A histidine in a loop of the LexA repressor sits at the middle of the site studied here, between a helical region rich in serines and basic residues and a nonpolar surface dotted with prolines. The binder is an 82-residue minibinder whose third helix runs past this histidine.

Target sequence: MTKLSKRQLDILRFIKAEVKSKGYPPSVREIGEAVGLASSSTVHGHLARLETKGLIRRDPTKPRAIEILDEEVDIPQSQVVNVPVIGKVTAGSPITAVENIEEYFPLPDRMVPPDEHVFMLEIMGDSMIDAGILDKDYVIVKQQNTANNGEIVVAMTEDDEATVKRFYKEDTHIRLQPENPTMEPIILQNVSILGKVIGVFRTVH

Starting binder: RDLEELRRAMKRFLRFAERELRRAAEAGDEEAFKRLVERLAEGFMERFTVDDEEEDLFEEYEYVLDMIIHYFKGELRARLAQ

The predicted pose of the binder on its target:
């Protein structure tokens, strides 16, 4: 069986779900929104690959003209997604700039929502110990530039240092709160949110 | 084809894409930025036609390219909100 990427699997799942619920296939734009792709050209590229694999057929002369060719639903139940593990954080660069990526780590696809992007980061220190995040843990981080109060975030401070703390937007400032009673909060006027912590991976020895 | 040559080529493309996206985001022109994103995505998908053995490597870099695009889209949004 030809292996599908997470992106291709998500696209196929969405098309099948939309046809089942609405009785007609989604547009390219709707597919892109559903799987979090910034470019319709990427959606077209994946649709072309799915078509080459014999899983869909398209009629470019018609809107919403995607036909699923395998009527017997044989979508793989699970696959892995190789997510980037960040080795260093560089101010002014994307967190996933190629020079920042140390390796790729396989996660089950169900841990990476279709419309979200995920990276991993090694924790250094004990500032979040009361939240159950320990030194040398890897945190699983959803890429986003906003946060709600009480969320654990990866943030870049004004000193160009990355930190993992609980985020609070208060009346006159932003408070980055350690979950460690021996540590004081960081009070800032501005912060760059790099992502939200959604999981922890730890090898127990 | 040599997987390490493919990896190096995709890394070069991503470095180029990062530079172009940074420049466009700093310029603050939303429509030009959107056109650049489509050109980069199309170029990546067309340049790196891969077989089944290459799919995992391709997907790693396509995923990272999309993350870079989302990062600079956020930078542009913040700049336009000022």
């Amino acid at each position: 069986m030809t292996k599908l990427s997470k992106r291709q699997l998500d696209i196929l799942r969405f098309i099948k779900a939309e046809v089942k619920s609405k009785g007609y296939p989604p547009s390219v734009r709707e597919i892109g929104e559903a799987v979090g792709l910034a470019s319709s050209s990427t959606v077209h590229g994946h649709l072309a690959r799915l078509e080459t694999k014999g899983l869909i057929r398209r009629d470019p002369t018609k809107p919403r003209a995607i036909e699923i060719l395998d009527e017997e639903v044989d979508i793989p139940q699970s696959q892995v997604v190789n997510v980037p593990v960040i080795g260093k954080v560089t101010a002014g660069s994307p967190i996933t700039a190629v020079e920042n990526i140390e390796e790729y780590f396989p996660l089950p696809d169900r841990m990476v929502p279709p419309d979200e992007h995920v990276f991993m980061l090694e924790i250094m220190g004990d500032s979040m110990i009361d939240a159950g995040i320990l030194d040398k843990d890897y945190v699983i981080v959803k890429q986003q530039n906003t946060a709600n109060n009480g969320e654990i975030v990866v943030a870049m401070t004004e000193d160009d240092e990355a930190t993992v703390k609980r985020f609070y937007k208060e009346d006159t400032h932003i408070r980055l709160q350690p979950e460690n009673p021996t540590m004081e909060p960081i009070i800032l006027q501005n912060v760059s949110i790099l992502g939200k912590v959604i999981g922890v991976f730890r090898t127990v020895h | 084809r040599d997987l390490e040559e493919l990896r190096r080529a995709m890394k070069r493309f991503l470095r180029f894409a990062e530079r172009e996206l940074r420049r466009a985001a700093e310029a603050g022109d939303e429509e030009a930025f959107k056109r650049l994103v489509e050109r980069l995505a199309e170029g990546f998908m067309e340049r790196f036609t891969v077989d089944d053995e290459e799919e995992d490597l391709f997907e790693e870099y396509e995923y990272v390219l999309d993350m870079i695009i989302h990062y600079f889209k956020g930078e542009l949004r913040a700049r336009l909100a000022q």

All structures and outcomes here come from a computer model of the interface, and none is measured. Each variant is compared with the reference, the best design up to that point, which is initially the starting binder. Substitutions always refer to binder residues.

## Variant 1: Y61->M

Problem: Y61, in the binder's third helix, only grazes target Y104. What does Y61->M do?

Solution: Predicted binding is essentially unchanged. Methionine also just brushes Y104, and nearby packing shifts a little. The position seems too peripheral for its ring to matter, and the reference keeps Y61.

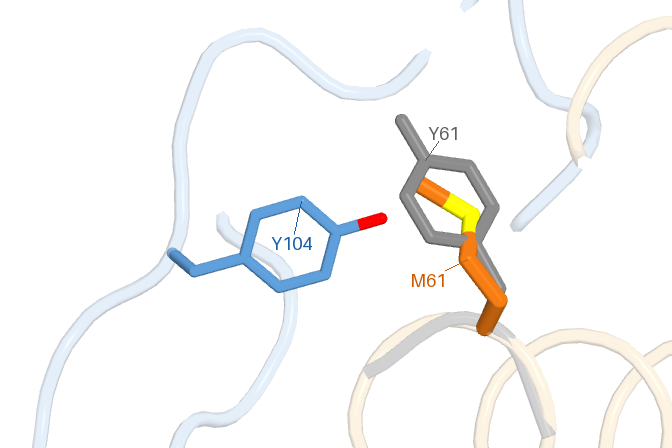
Y61->M beside target Y104, with the old side chain in gray, the new one in orange and target residues in blue. Only one of the repeated predictions is pictured each time, with dashes for its possible hydrogen bonds; the discussion ignores those that don't recur across predictions.

## Variant 2: F48->M

Problem: Binder F48, in the loop after the second helix, hydrogen-bonds through its backbone to target R49. How does F48->M fare?

Solution: The substitution is expected neither to help nor to hurt. M48 packs against R49, while binder T49 takes over the backbone hydrogen bond. That bond needs no particular side chain, which may explain the tolerance. F48 stays.

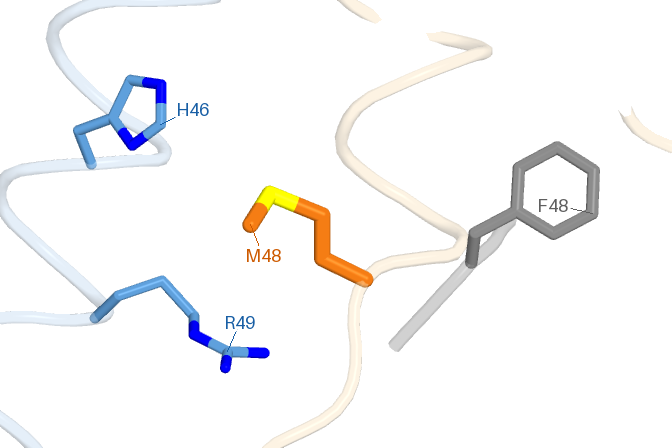
F48->M with target H46 and R49.

## Variant 3: Y63->R + Y71->K

Problem: In the third helix, binder Y63 packs against target P84 and H117 and hydrogen-bonds to the backbone of V118. Binder Y71 rests on target S93 and P94. What follows from Y63->R + Y71->K?

Solution: Predicted binding is far weaker, and the model cannot place the binder reliably. Flexible, charged chains probably make poor replacements for rings lying against prolines, though the blame cannot be divided between them. Both tyrosines remain.

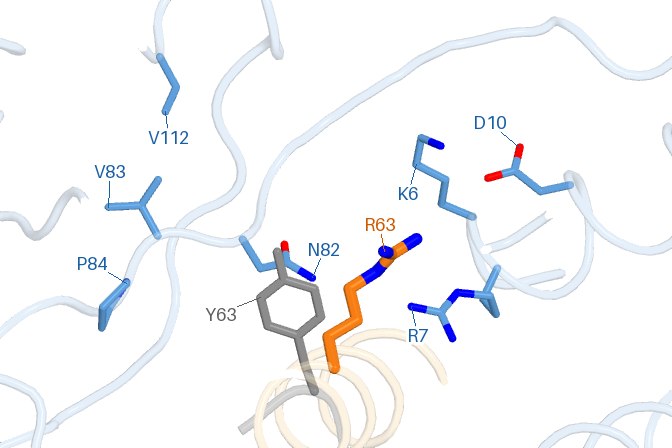
Y63->R among target K6, R7, N82, V83 and P84.

## Variant 4: A41->G

Problem: Binder A41, in the second helix, lightly touches target S39, S41 and T42. What is the effect of A41->G?

Solution: This is expected to help, and the variant becomes the reference. Glycine makes the same faint contacts, but binder V37 now packs on target S39, binder E38 on target S40, and binder E59 hydrogen-bonds to the backbone of target R7. Binder D66 and H70 lose some contacts. Removing the methyl group may let the helix settle closer against the serines.

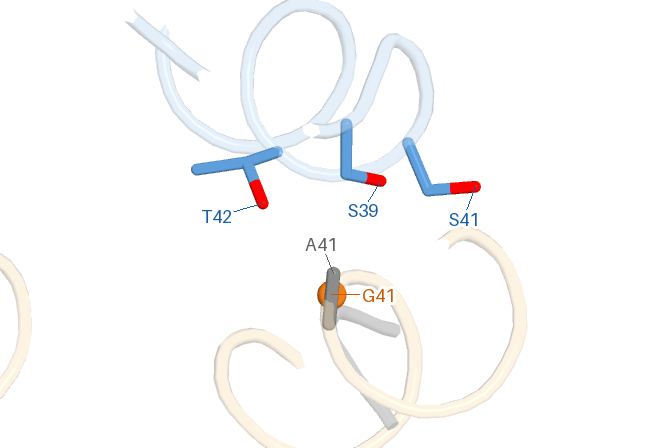
A41->G facing target S39, S41 and T42.

## Variant 5: M45->Y

Problem: One helical turn along, binder M45 lies across target T42, G45, H46 and R49. How does M45->Y compare?

Solution: Predicted binding is weaker, so M45 stays. Tyrosine keeps those partners and adds a hydrogen bond to H46, but binder E38 loses its packing on target S40, and binder E59 its bond to the backbone of target K6. The rigid ring may prop the surfaces apart where methionine can bend to fit.

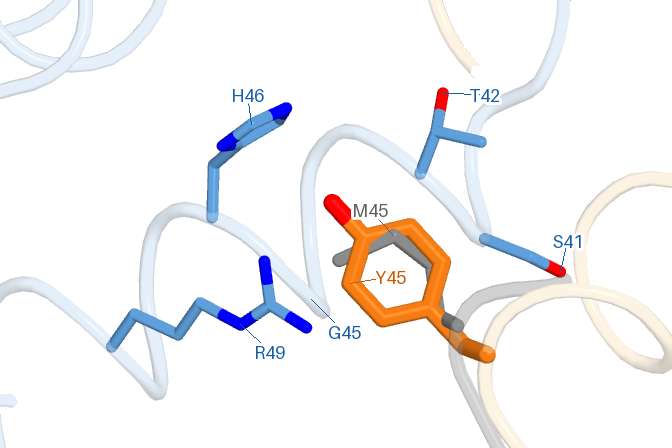
M45->Y against target T42, G45, H46 and R49.

## Variant 6: H70->F

Problem: In the reference, binder H70 of the third helix only skims target G36, A38, H117 and Q143. What does H70->F bring?

Solution: The model predicts stronger binding, and F70 joins G41 in the reference. Phenylalanine packs against G36, A38 and H117. A larger, nonpolar ring probably covers this patch more fully, and it has no polar atoms to strip of water.

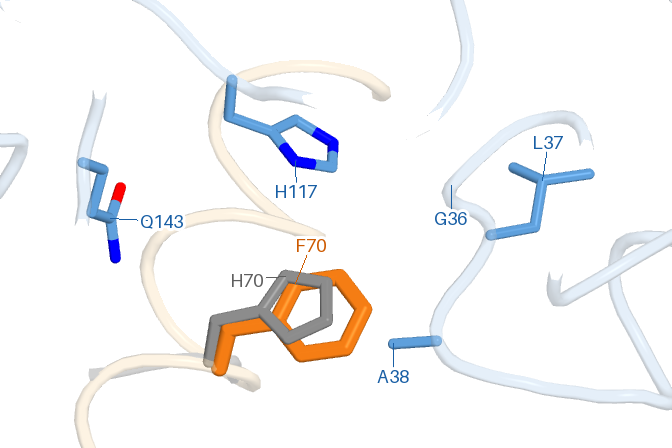
H70->F near target G36, A38, H117 and Q143.

## Variant 7: E62->Y + Y63->W

Problem: Binder E62, in the third helix, packs on and hydrogen-bonds to target H46. Its neighbor Y63 packs on target V81, P84 and H117 and bonds to the V118 backbone. What happens with E62->Y + Y63->W?

Solution: The pair is expected to hurt badly and is dropped. Y62 trades H46 for target L37 and T42. W63 reaches target K6 and V112 but gives up P84 and the V118 bond, and binder M67 loses P84 too. The added bulk seems to disturb the fit, though either substitution could be responsible.

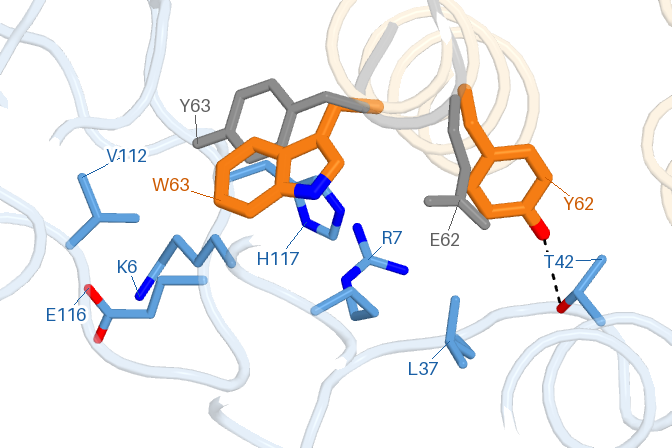
E62->Y + Y63->W with target K6, L37, T42, V112 and H117.

## Variant 8: D52->E

Problem: Binder D52, at the start of the third helix, packs against target K3. Does D52->E make a difference?

Solution: Predicted binding holds steady, and D52 is kept. Glutamate makes the same contact with the same charge, and the target's N-terminal loop probably has room for either length.

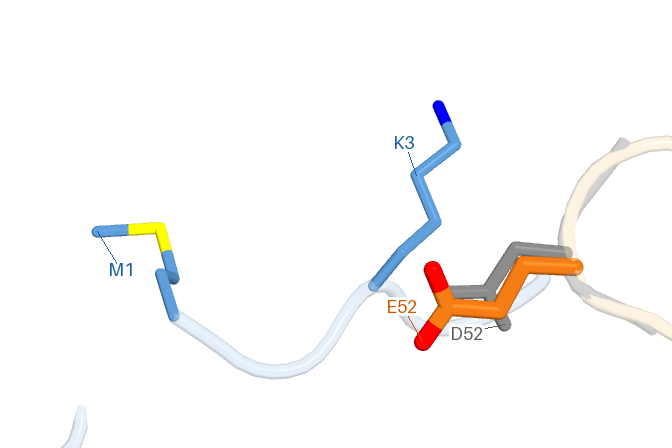
D52->E beside target M1 and K3.

## Variant 9: E55->K + Y63->H

Problem: Binder E55, early in the third helix, packs on target S5, while binder Y63 holds its place by target V81, P84, H117 and V118. What comes of E55->K + Y63->H?

Solution: Much weaker binding is predicted, and the reference stands. K55 hardly reaches target L4 and S5. H63 keeps P84 and H117 but loses V81 and the V118 bond. Histidine may be too short to stand in for tyrosine, and lysine may be repelled by this basic region; the variant cannot separate the two effects.

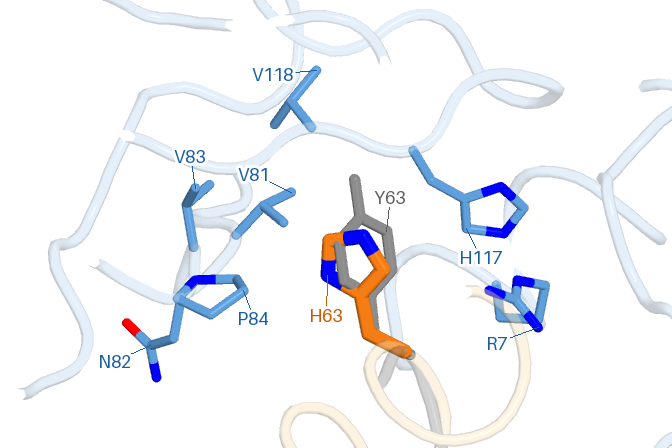
Y63->H with target V81, P84, H117 and V118.

## Variant 10: E18->Q + F70->L

Problem: Binder E18, in the first helix, packs on target P94 and lies near the like-charged target E99. Binder F70 covers target G36, A38 and H117. How does E18->Q + F70->L turn out?

Solution: Predicted binding falls sharply, so neither is adopted. The binder shifts position: Q18 meets target M120, L121 and E122, while L70 keeps A38 and reaches target M156, E161 and A162. The first helix loses its contacts with target V98 and G92. Any relief of charge repulsion is apparently outweighed, but which substitution drives the move is unclear.

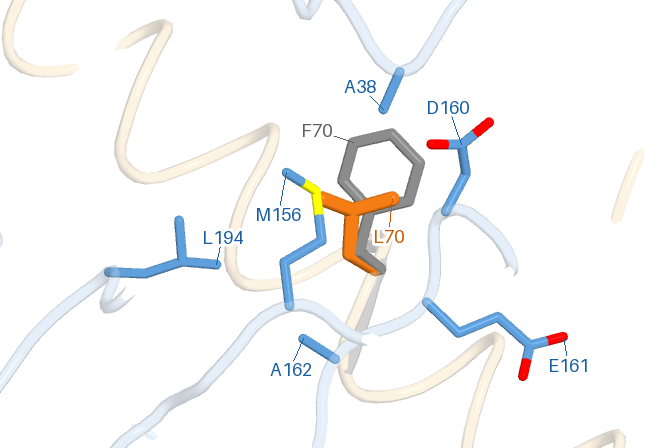
F70->L with target A38, M156, E161 and A162, the reference binder overlaid on the variant's pose.

## Variant 11: E18->W

Problem: With binder E18 again on target P94 and near E99, what does E18->W do alone?

Solution: It is expected to hurt greatly, and E18 is retained. Tryptophan packs on target I101 instead of P94. Binder K11 loses target V98, and binder R22 its hydrogen bond to the backbone of target G92. The first helix seems to depend on glutamate's fit here, despite the nearby negative charge.

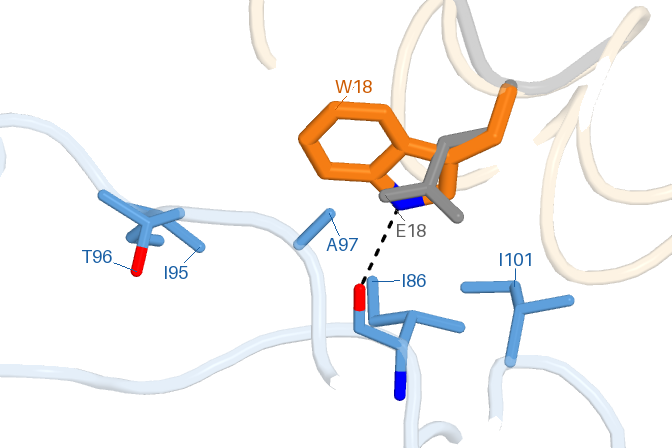
E18->W with target T96, A97 and I101, the reference binder overlaid on the variant's pose.

## Variant 12: E18->V + F70->H

Problem: Binder E18 rests on target P94, and binder F70 on target G36, A38 and H117. Where does E18->V + F70->H lead?

Solution: Binding is predicted to be far weaker, with no dependable placement of the binder, and both substitutions are discarded. Restoring histidine undoes the gain of variant 6, but earlier designs docked with H70. That casts suspicion on valine, which is short and a poor helix former, without proving it responsible.

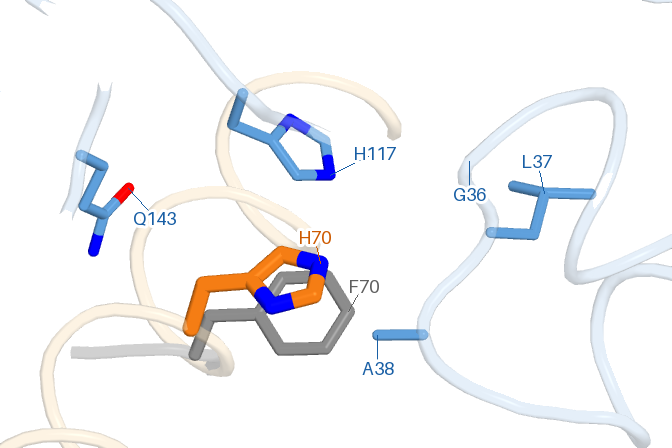
F70->H near target G36, A38, H117 and Q143.

## Variant 13: M67->L

Problem: Binder M67, midway along the third helix, nestles among target P84, T96, H117, F119 and Q143, with a backbone hydrogen bond to Q143. What does M67->L change?

Solution: Predicted binding weakens greatly, and M67 stays. Leucine keeps the other partners but no longer reaches F119, and binder V64 loses target T96. Although both residues are hydrophobic, this pocket appears to need methionine's longer, unbranched chain.

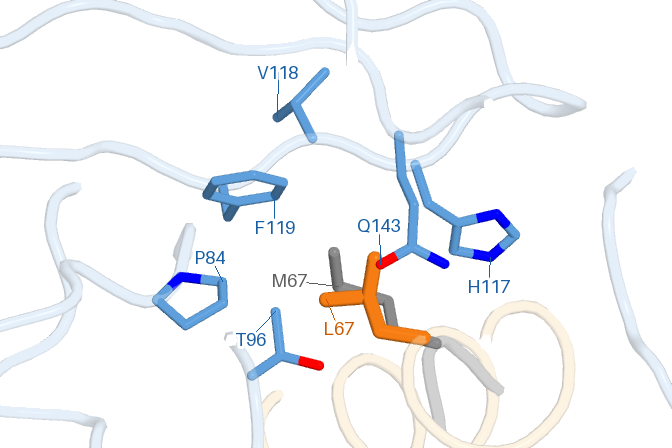
M67->L among target P84, T96, H117, F119 and Q143.

## Variant 14: E59->D + E60->Q

Problem: In the third helix, binder E59 hydrogen-bonds to target S5 and the backbone of K6 and R7, and packs on K6. Binder E60 bonds to target N82 and packs on N82 and Y104. What results from E59->D + E60->Q?

Solution: Together they are expected to help, and both enter the reference. D59 keeps the hydrogen bonds without the K6 packing, Q60 keeps only Y104, and binder E55 gains a salt bridge to target K53. Aspartate may cap the start of the target helix with less loss of flexibility, but the contacts do not clearly explain the gain, and neither substitution can claim it alone.

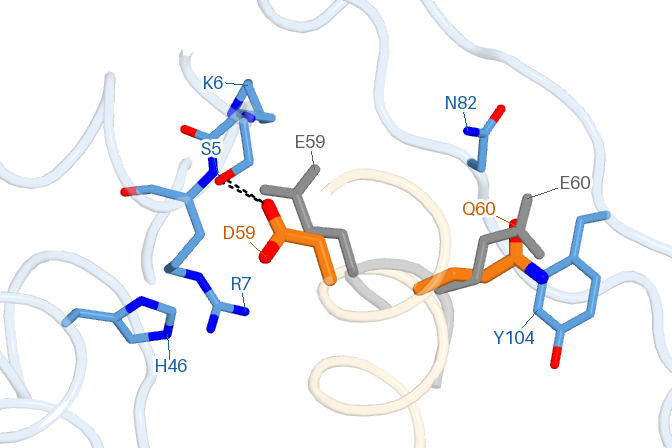
E59->D + E60->Q with target S5, K6, R7, N82 and Y104.

## Variant 15: L14->H + Y63->P

Problem: Binder L14, in the first helix, packs on target V98, and binder Y63 still engages target V81, P84, H117 and V118. How does L14->H + Y63->P perform?

Solution: Predicted binding is much weaker, leaving the reference as it is. H14 still packs on V98, but P63 only brushes target R7 and H117, and binder D59 loses its bonds to target S5 and R7. Proline removes the ring and probably distorts the helix, although H14 may contribute too.

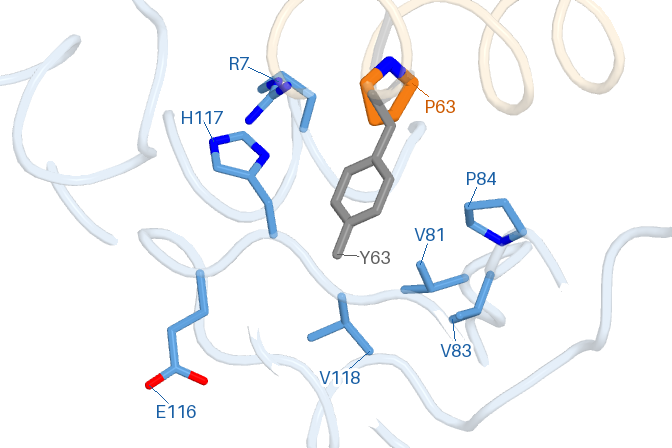
Y63->P with target R7, V81, P84, H117 and V118.

## Variant 16: G74->A

Problem: Binder G74, late in the third helix, makes glancing contact with target N145. What does G74->A do?

Solution: The prediction is about level with the reference, so G74 remains. The new methyl group packs on N145, but this small contact at the rim seems to add little.

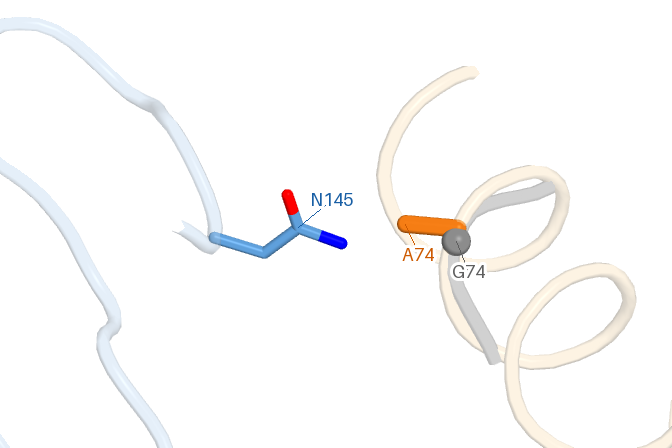
G74->A beside target N145.

## What the target wants

The best design carries A41->G + E59->D + E60->Q + H70->F, and its predicted binding is far stronger than that of the starting binder, with a confidently modelled interface.

Final binder: RDLEELRRAMKRFLRFAERELRRAAEAGDEEAFKRLVERLGEGFMERFTVDDEEEDLFDQYEYVLDMIIFYFKGELRARLAQ

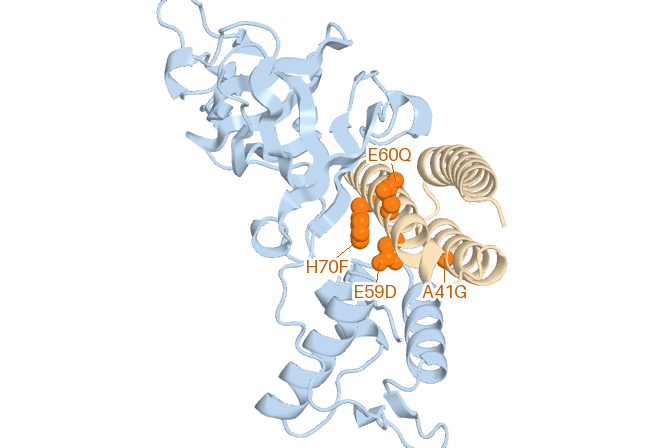
The final complex, with the target in pale blue, the binder in pale orange and side chains that differ from the start as orange spheres.

The predictions favor a third helix that presents methionine at 67, reaching target F119, and phenylalanine at 70, covering target G36, A38 and H117. They also favor tyrosine at 63, whose ring packs on target P84 while it bonds to the V118 backbone. Every variant replacing it fares far worse in the model, though each carries a second substitution.

Around this core, the model prefers glycine at binder position 41 against the target's serines, flexible methionine at 45, and aspartate at 59 paired with glutamine at 60. Acidic binder residues complement target K3, R7 and K53. Glutamate at 18 is best left on target P94, despite the nearby E99. Binder positions 48, 52, 61 and 74 tolerate the substitutions tried.

The predictions argue against tryptophan at 18, tyrosine at 45 and leucine at 67, and suggest caution with positive charge at 55, 63 or 71 and with proline inside the third helix. On this target, an added contact is not expected to pay if it unseats the residues around it.